The target is a response regulatory domain-containing protein from candidate phyla bacteria.

Target sequence: MPTILIADDEPNIVELVRVTLEDERILIVEALDGETALALAETHRPDLVLLDVHLPDVSGLEVCAQLRRDARFASMRIVMLTAAAQDDDVVRGLAAGADHYLTKPFSPVRLLGLIETLLPHSVVWQRG

Starting nanobody, numbered sequentially along its chain: EVQLVESGGGLVQAGGSLRLSCVASGITSLSGRMAWYRQPPGNERDWVATIYLSLPEYADSVKGRFTVSRDNAKNTLYLQMNSLEPEDTATYYCWDHDRLIWGQGTLVTVSS

Co-folded model of the target and the binder:
Amino acid sequence: MPTILIADDEPNIVELVRVTLEDERILIVEALDGETALALAETHRPDLVLLDVHLPDVSGLEVCAQLRRDARFASMRIVMLTAAAQDDDVVRGLAAGADHYLTKPFSPVRLLGLIETLLPHSVVWQRG
Amino acid sequence: EVQLVESGGGLVQAGGSLRLSCVASGITSLSGRMAWYRQPPGNERDWVATIYLSLPEYADSVKGRFTVSRDNAKNTLYLQMNSLEPEDTATYYCWDHDRLIWGQGTLVTVSS
Repeated sequence: MPTILIADDEPNIVELVRVTLEDERILIVEALDGETALALAETHRPDLVLLDVHLPDVSGLEVCAQLRRDARFASMRIVMLTAAAQDDDVVRGLAAGADHYLTKPFSPVRLLGLIETLLPHSVVWQRG
Repeated sequence: EVQLVESGGGLVQAGGSLRLSCVASGITSLSGRMAWYRQPPGNERDWVATIYLSLPEYADSVKGRFTVSRDNAKNTLYLQMNSLEPEDTATYYCWDHDRLIWGQGTLVTVSS
């Protein structure tokens, strides 16, 4: 069963992700800060991480870089969540190792579409 | 079929150099993010270096000694390894991040 970690200190964003994916066979793991996100990544080995750039304890860019340096997470997909599609935040996120970015607020359709692109095997079969 | 084939491994004395190549076939271009990993005998696979487009990043243990580069016209990823140490002994793997494809590996043995 695919596992998605959401690391965002905004409870409404976390709830949006939870509600959007509740009809899928996906395990959702939730973190409100970077330290918790790293600990849960270790424990749950998520297939995809939705990672806010601005976490309360540490930059999401630093979390992304740490995840990318760990060979155990080589296949992990990382999507940065950003408040704006400004070129600097997008460029910094991709340079730190993120696969994509998603501008907040985002629609359920856009979230599902991105997950399907990054994890096609695990998401497509849950909707049939 | 997409395949990654590493070459250039072998036996080398400490202080020596090797250049590893990873040739991609079955595709028209390398992924934007390519990497090298290594697996020392009896140990887990460790990250060595990543190149995102033209921007390299290195593990602390190889920084200053190894250089990752790419030749997009040849669909080839390179790892230049200088000042080799016995601790660099491992099977080296090419990783295509976007396609989630590993190469089959090339063995590097560094003797004292």

Every structure and change in binding described here is predicted, not measured.

The first variant pairs Arg33→Ser in the binder's CDR1 with Tyr52→Met in CDR2. Arg33 hydrogen-bonds to the backbone of target Leu94 and rests on target Gly97, while Tyr52 lies against the target's helical Leu94 and Ala95. Computed binding goes down sharply. No reliable bound arrangement emerges, and either swap could be responsible.

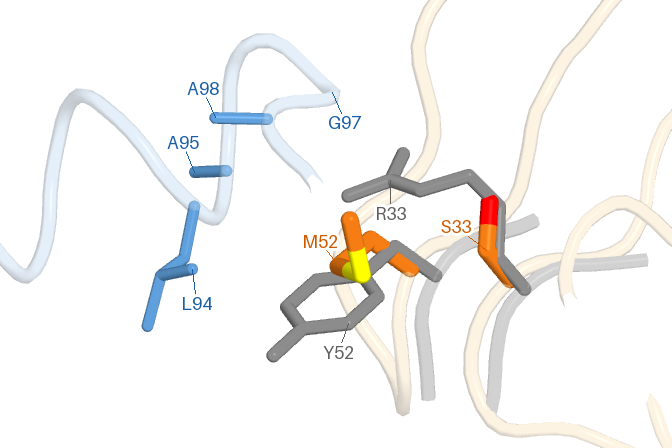
Arg33→Ser and Tyr52→Met, with old side chains in gray, new ones in orange, and target Leu94, Ala95, Gly97 and Ala98 in blue. Throughout, dashed lines are the polar contacts of just the one model drawn; the text counts only contacts that most of the models share.

Back on the starting design, Arg33→Phe alone replaces the side chain that meets target Leu94 and Gly97. The result is a large drop in computed binding, and the binder's placement is uncertain. Phenylalanine cannot donate a side-chain hydrogen bond, and its ring apparently does not compensate in this setting.

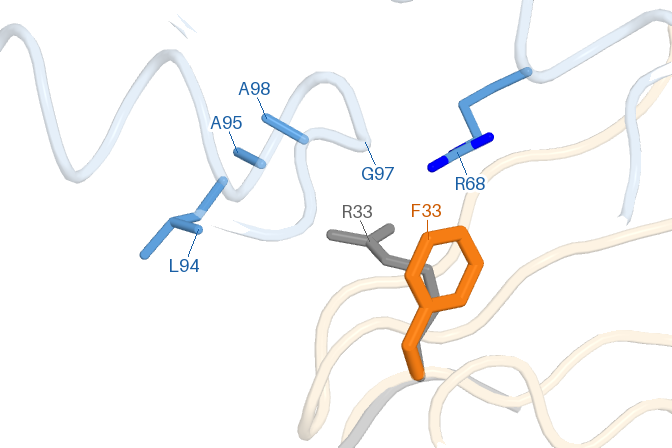
Arg33→Phe, overlaid on the earlier design's pose, near target Arg68, Leu94 and Gly97.

Arg33→Asn puts a small, neutral amide in place of the same hydrogen-bond donor. Computed binding goes far down, with no dependable model of the complex. Asparagine can donate hydrogen bonds, but may be too short to reach the target's backbone.

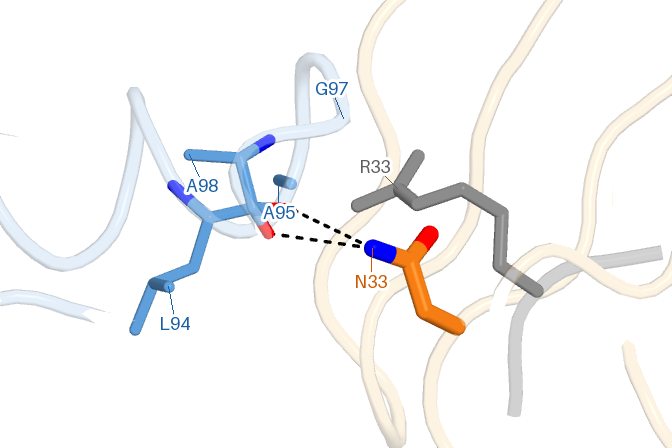
Arg33→Asn beside target Leu94, Ala95, Gly97 and Ala98.

The next variant combines Arg33→Tyr, facing target Leu94 and Gly97, with Leu100→Phe in CDR3, where leucine lies against target Ser75 and Arg77. Together they send computed binding steeply down. The complex is too uncertain to show what either ring does, so the loss cannot be assigned to one of them.

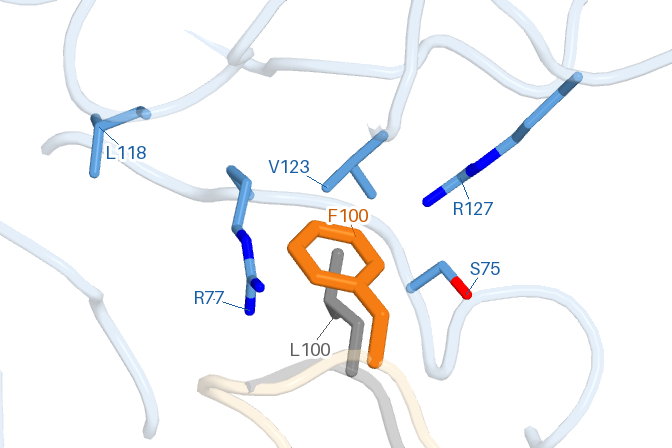
Leu100→Phe with target Ser75, Arg77 and Leu118.

Asp98→Ala removes a negative charge from CDR3. The binder's Asp98 makes a backbone hydrogen bond to target Arg77, but also sits near the like-charged target Asp99. Computed binding goes down, and no clear docking position is found. Relieving repulsion might be expected to help, and alanine retains the backbone groups, so the contacts do not explain this result.

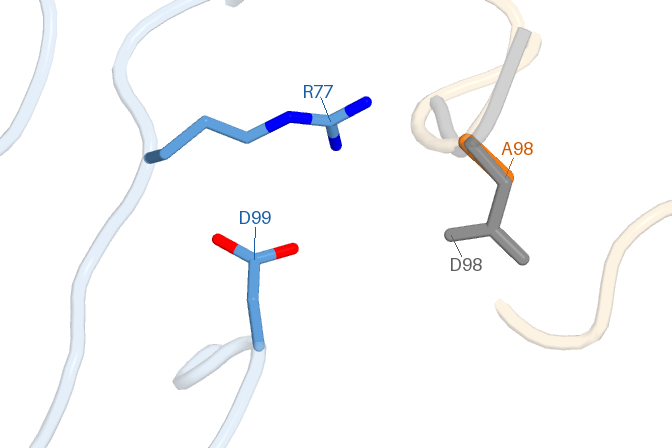
Asp98→Ala next to target Arg77 and Asp99.

Tyr52→Ile trades the binder's ring on target Leu94 and Ala95 for a branched aliphatic group. Computed binding falls a long way. The new contacts cannot be trusted, but isoleucine may cover this stretch of helix less well than a flat ring does.

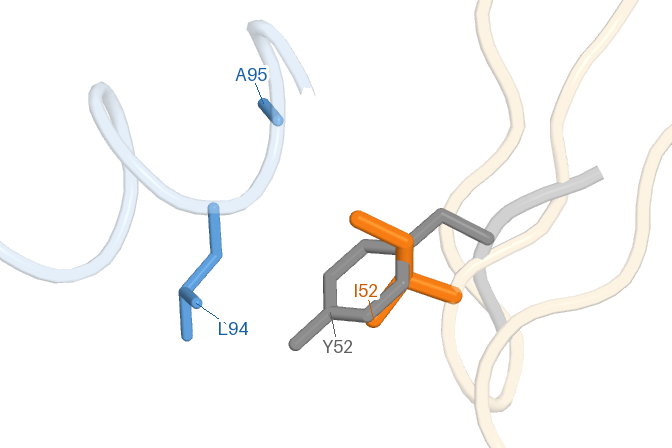
Tyr52→Ile beside target Leu94 and Ala95.

Tyr52→Arg offers the same two target residues a long, positively charged side chain. Computed binding goes down heavily, leaving the binder without a well-defined position. A charge is probably a poor partner for nonpolar leucine and alanine.

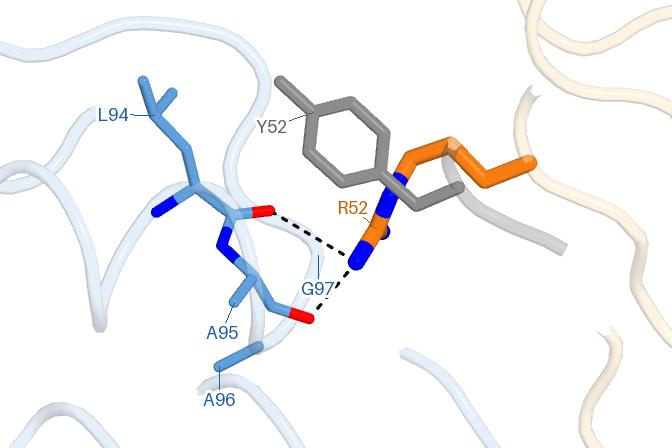
Tyr52→Arg with target Leu94, Ala95, Ala96 and Gly97.

With Arg33→Pro, the binder residue that reaches target Leu94 and Gly97 becomes compact and rigid. This takes computed binding far down, and no convincing complex forms in the model. Proline has little reach and could also distort CDR1.

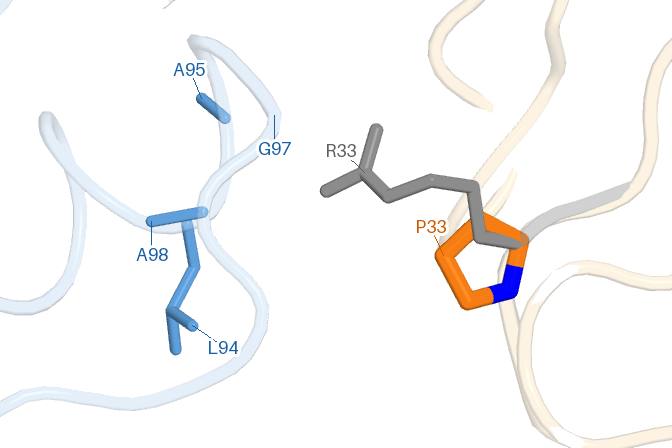
Arg33→Pro, overlaid on the earlier design's pose, near target Leu94 and Gly97.

Arg33→Lys keeps the positive charge and much of the length of the side chain bonded to target Leu94's backbone. Computed binding goes down, though less than with the earlier swaps here. The placement is again unreliable, but lysine plausibly preserves part of what arginine supplies.

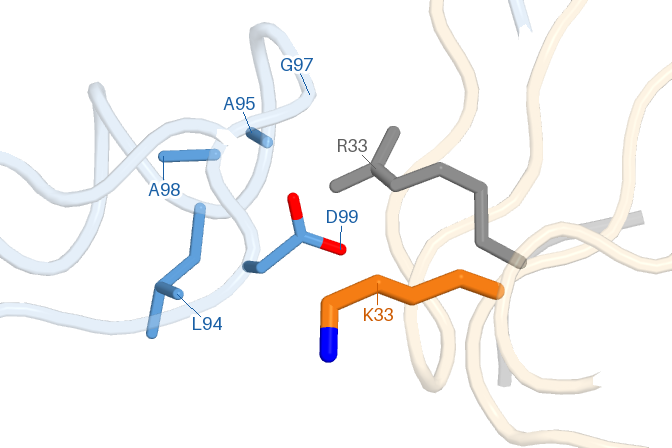
Arg33→Lys with target Leu94, Gly97, Ala98 and Asp99.

Arg33→Ile presents a branched, nonpolar group where arginine meets target Leu94 and Gly97. A steep fall in computed binding follows, with no settled bound position. Isoleucine probably gives up the hydrogen bond without adding enough packing in return.

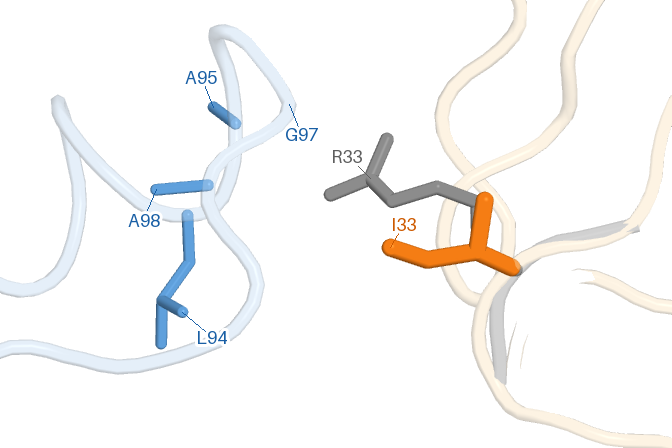
Arg33→Ile, overlaid on the earlier design's pose, near target Leu94 and Gly97.

Asp98→Glu and Leu100→Trp enlarge two CDR3 residues, the first bonded through its backbone to target Arg77 and the second resting on target Ser75 and Arg77. Computed binding goes down. The model gives no firm contacts; crowding by tryptophan and repulsion between glutamate and target Asp99 are both possible causes.

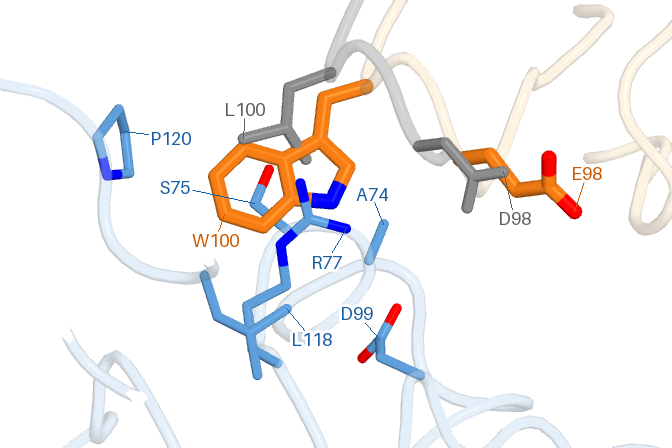
Asp98→Glu and Leu100→Trp near target Ser75, Arg77 and Asp99.

Tyr52→Ala and Leu100→Gly trim away the binder's ring on target Leu94 and Ala95 and its side chain on target Ser75 and Arg77. Computed binding drops, and the docking is uncertain. Lost packing is a likely cause, although the contacts do not explain why this pair costs less than isoleucine or arginine at position 52 alone.

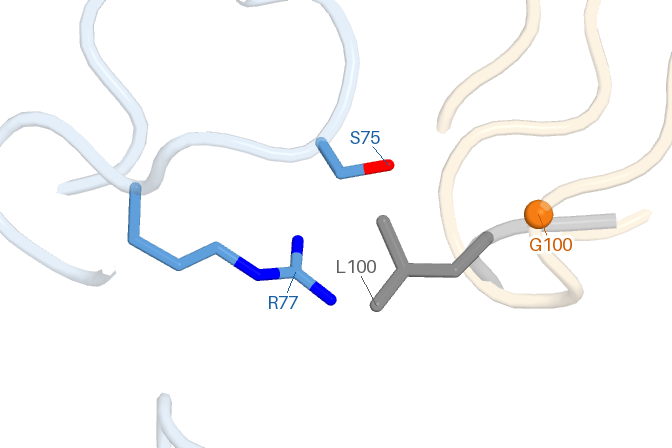
Leu100→Gly beside target Ser75 and Arg77.

Still on the starting design, Thr50→Asn and Glu57→Asp alter CDR2. Thr50 has no consistent contact with the target, while Glu57 forms a salt bridge with target Arg69. Computed binding goes up, making this the best design so far, and both swaps carry forward. Asn50 just grazes target Arg68, Asp57 keeps the salt bridge, and the binder's Arg33 gains a hydrogen bond to the backbone of target Ala98. The pair may seat the binder more snugly, but neither swap can be credited alone.

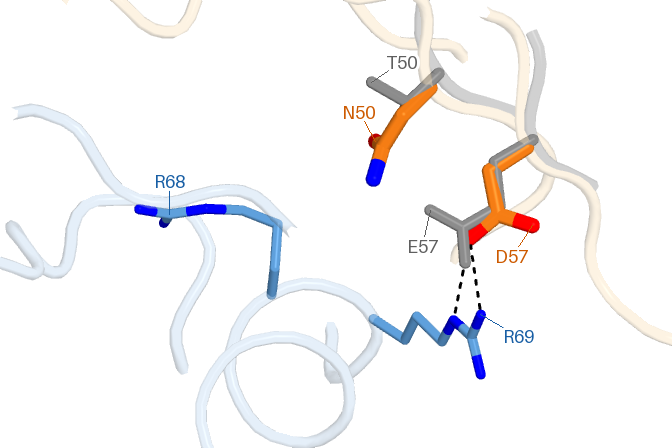
Thr50→Asn and Glu57→Asp with target Arg68 and Arg69.

On this background comes Arg33→Tyr. Here the binder's arginine bonds to the backbones of target Leu94 and Ala98 and rests on target Gly97, but also lies near the positive target Arg68. Computed binding goes up sharply, and the swap joins the best design so far. Tyr33 settles against target Arg68 and Gly97, and the binder's framework Tyr37 gains a hydrogen bond to that arginine's backbone. In CDR3, His97 and Asp98 lose their backbone bonds to target Arg77, and Asp98 is no longer close to target Asp99.

Easing like-charge repulsion while adding ring packing probably outweighs the lost bonds. The same tyrosine fared badly alongside Leu100→Phe on the starting design, a difference that could reflect that partner swap, the CDR2 changes, or both. A swap that loses in one setting can still gain in another.

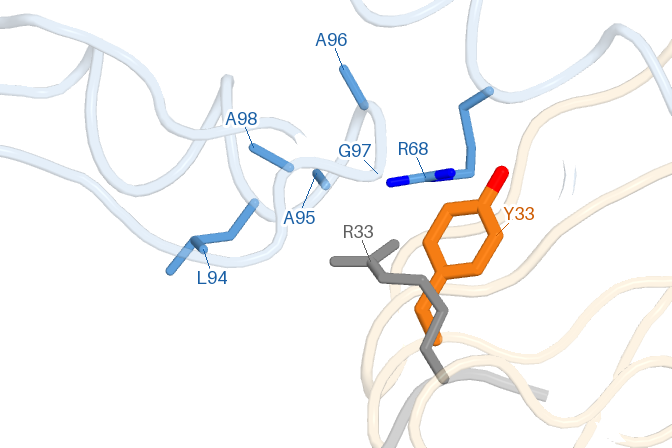
Arg33→Tyr among target Arg68, Leu94, Gly97 and Ala98.

Leu55→Val shortens a CDR2 residue that only brushes target Ala95, while Asp57→Glu restores the binder's longer acid opposite target Arg69. Computed binding goes far down from the best design so far. Val55 makes no lasting contact, and Glu57 keeps the salt bridge. Elsewhere, the binder's Trp95 meets target Ser75 and its Asp98 is again near target Asp99. That renewed repulsion may contribute, but the effects of the two swaps cannot be separated.

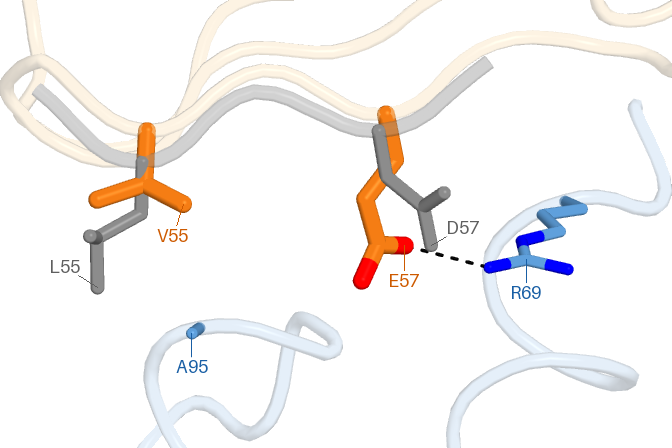
Leu55→Val and Asp57→Glu with target Arg69 and Ala95.

Asn50→Gln lengthens a binder amide that, in the best design so far, lightly touches target Arg69 and Ala95. Computed binding plunges, and the complex is no longer modelled with confidence. Such faint contacts explain little, though there may be no room for the longer side chain.

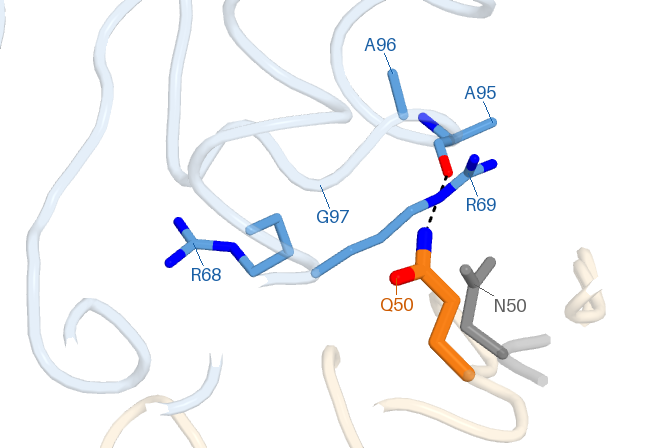
Asn50→Gln near target Arg68, Arg69 and Ala95.

Leu100→Lys puts a positive charge where the binder's leucine lies against target Ser75 and Arg77. Computed binding goes up, and the swap is kept. Lys100 preserves both contacts and adds a salt bridge with target Asp99, which seems to outweigh its closeness to target Arg68 and Arg77. Lysine likely suits the spot because its hydrocarbon stem can pack while its tip reaches the acid. Elsewhere in the binder, Tyr33 exchanges its contact with target Arg68 for one with target Ala95, Trp95 gains contact with target Ser75, and His97 hydrogen-bonds to the backbone of target Gly97.

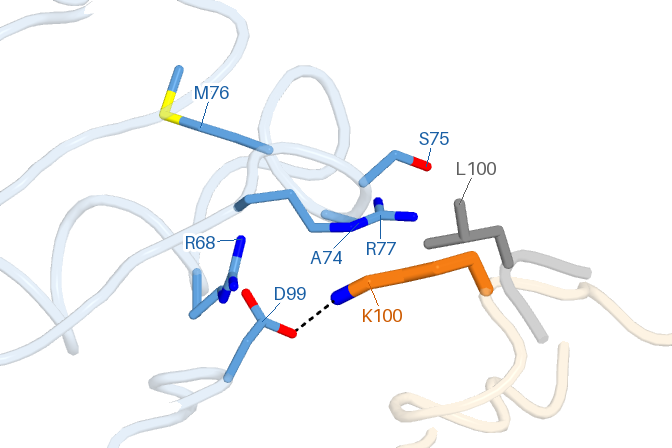
Leu100→Lys among target Arg68, Ser75, Arg77 and Asp99.

The best design overall carries Arg33→Tyr, Thr50→Asn, Glu57→Asp and Leu100→Lys. Its computed binding is far above that of the start, and its interface is predicted with confidence.

Final sequence: EVQLVESGGGLVQAGGSLRLSCVASGITSLSGYMAWYRQPPGNERDWVANIYLSLPDYADSVKGRFTVSRDNAKNTLYLQMNSLEPEDTATYYCWDHDRKIWGQGTLVTVSS

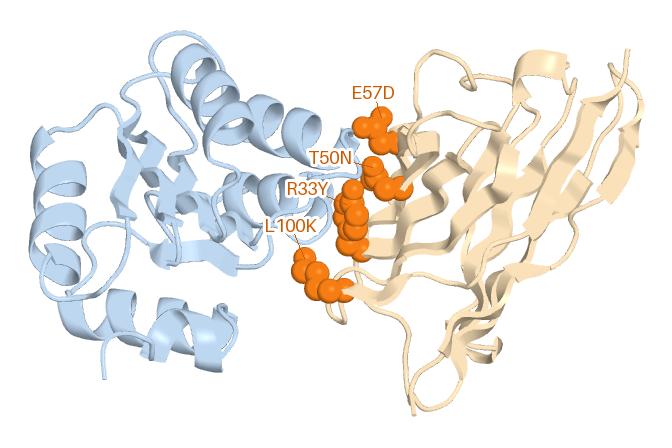
The whole final complex, with the target in pale blue, the binder in pale orange and the side chains that differ from the start as orange spheres.

For this target, the predictions favor aromatic cover over its Leu94, Ala95 and Gly97, supplied by tyrosines at binder positions 33 and 52. The gain from Tyr33 appears with the short polar pair Asn50 and Asp57 in place, so these are best kept together. At binder position 100, they favor a long, positive side chain that lies along target Ser75 and Arg77 and pairs with target Asp99.

The rest of the modelled interface comes from binder residues that are never varied, so their alternatives are unknown. His97 hydrogen-bonds to target Gly97 and Asp99, and Tyr37 to the backbone of target Arg68. Tyr37 and Arg45 lie against target Ala71, Trp47 against target Arg69, and Trp95 and Trp102 against target Ala74.

The predictions disfavor isoleucine or arginine at binder position 52, glutamine at 50, and Val55 combined with Glu57. On the starting background they also disfavor alanine at 98, every single swap tried at 33, and the pairs that put a bulky ring or glycine at 100.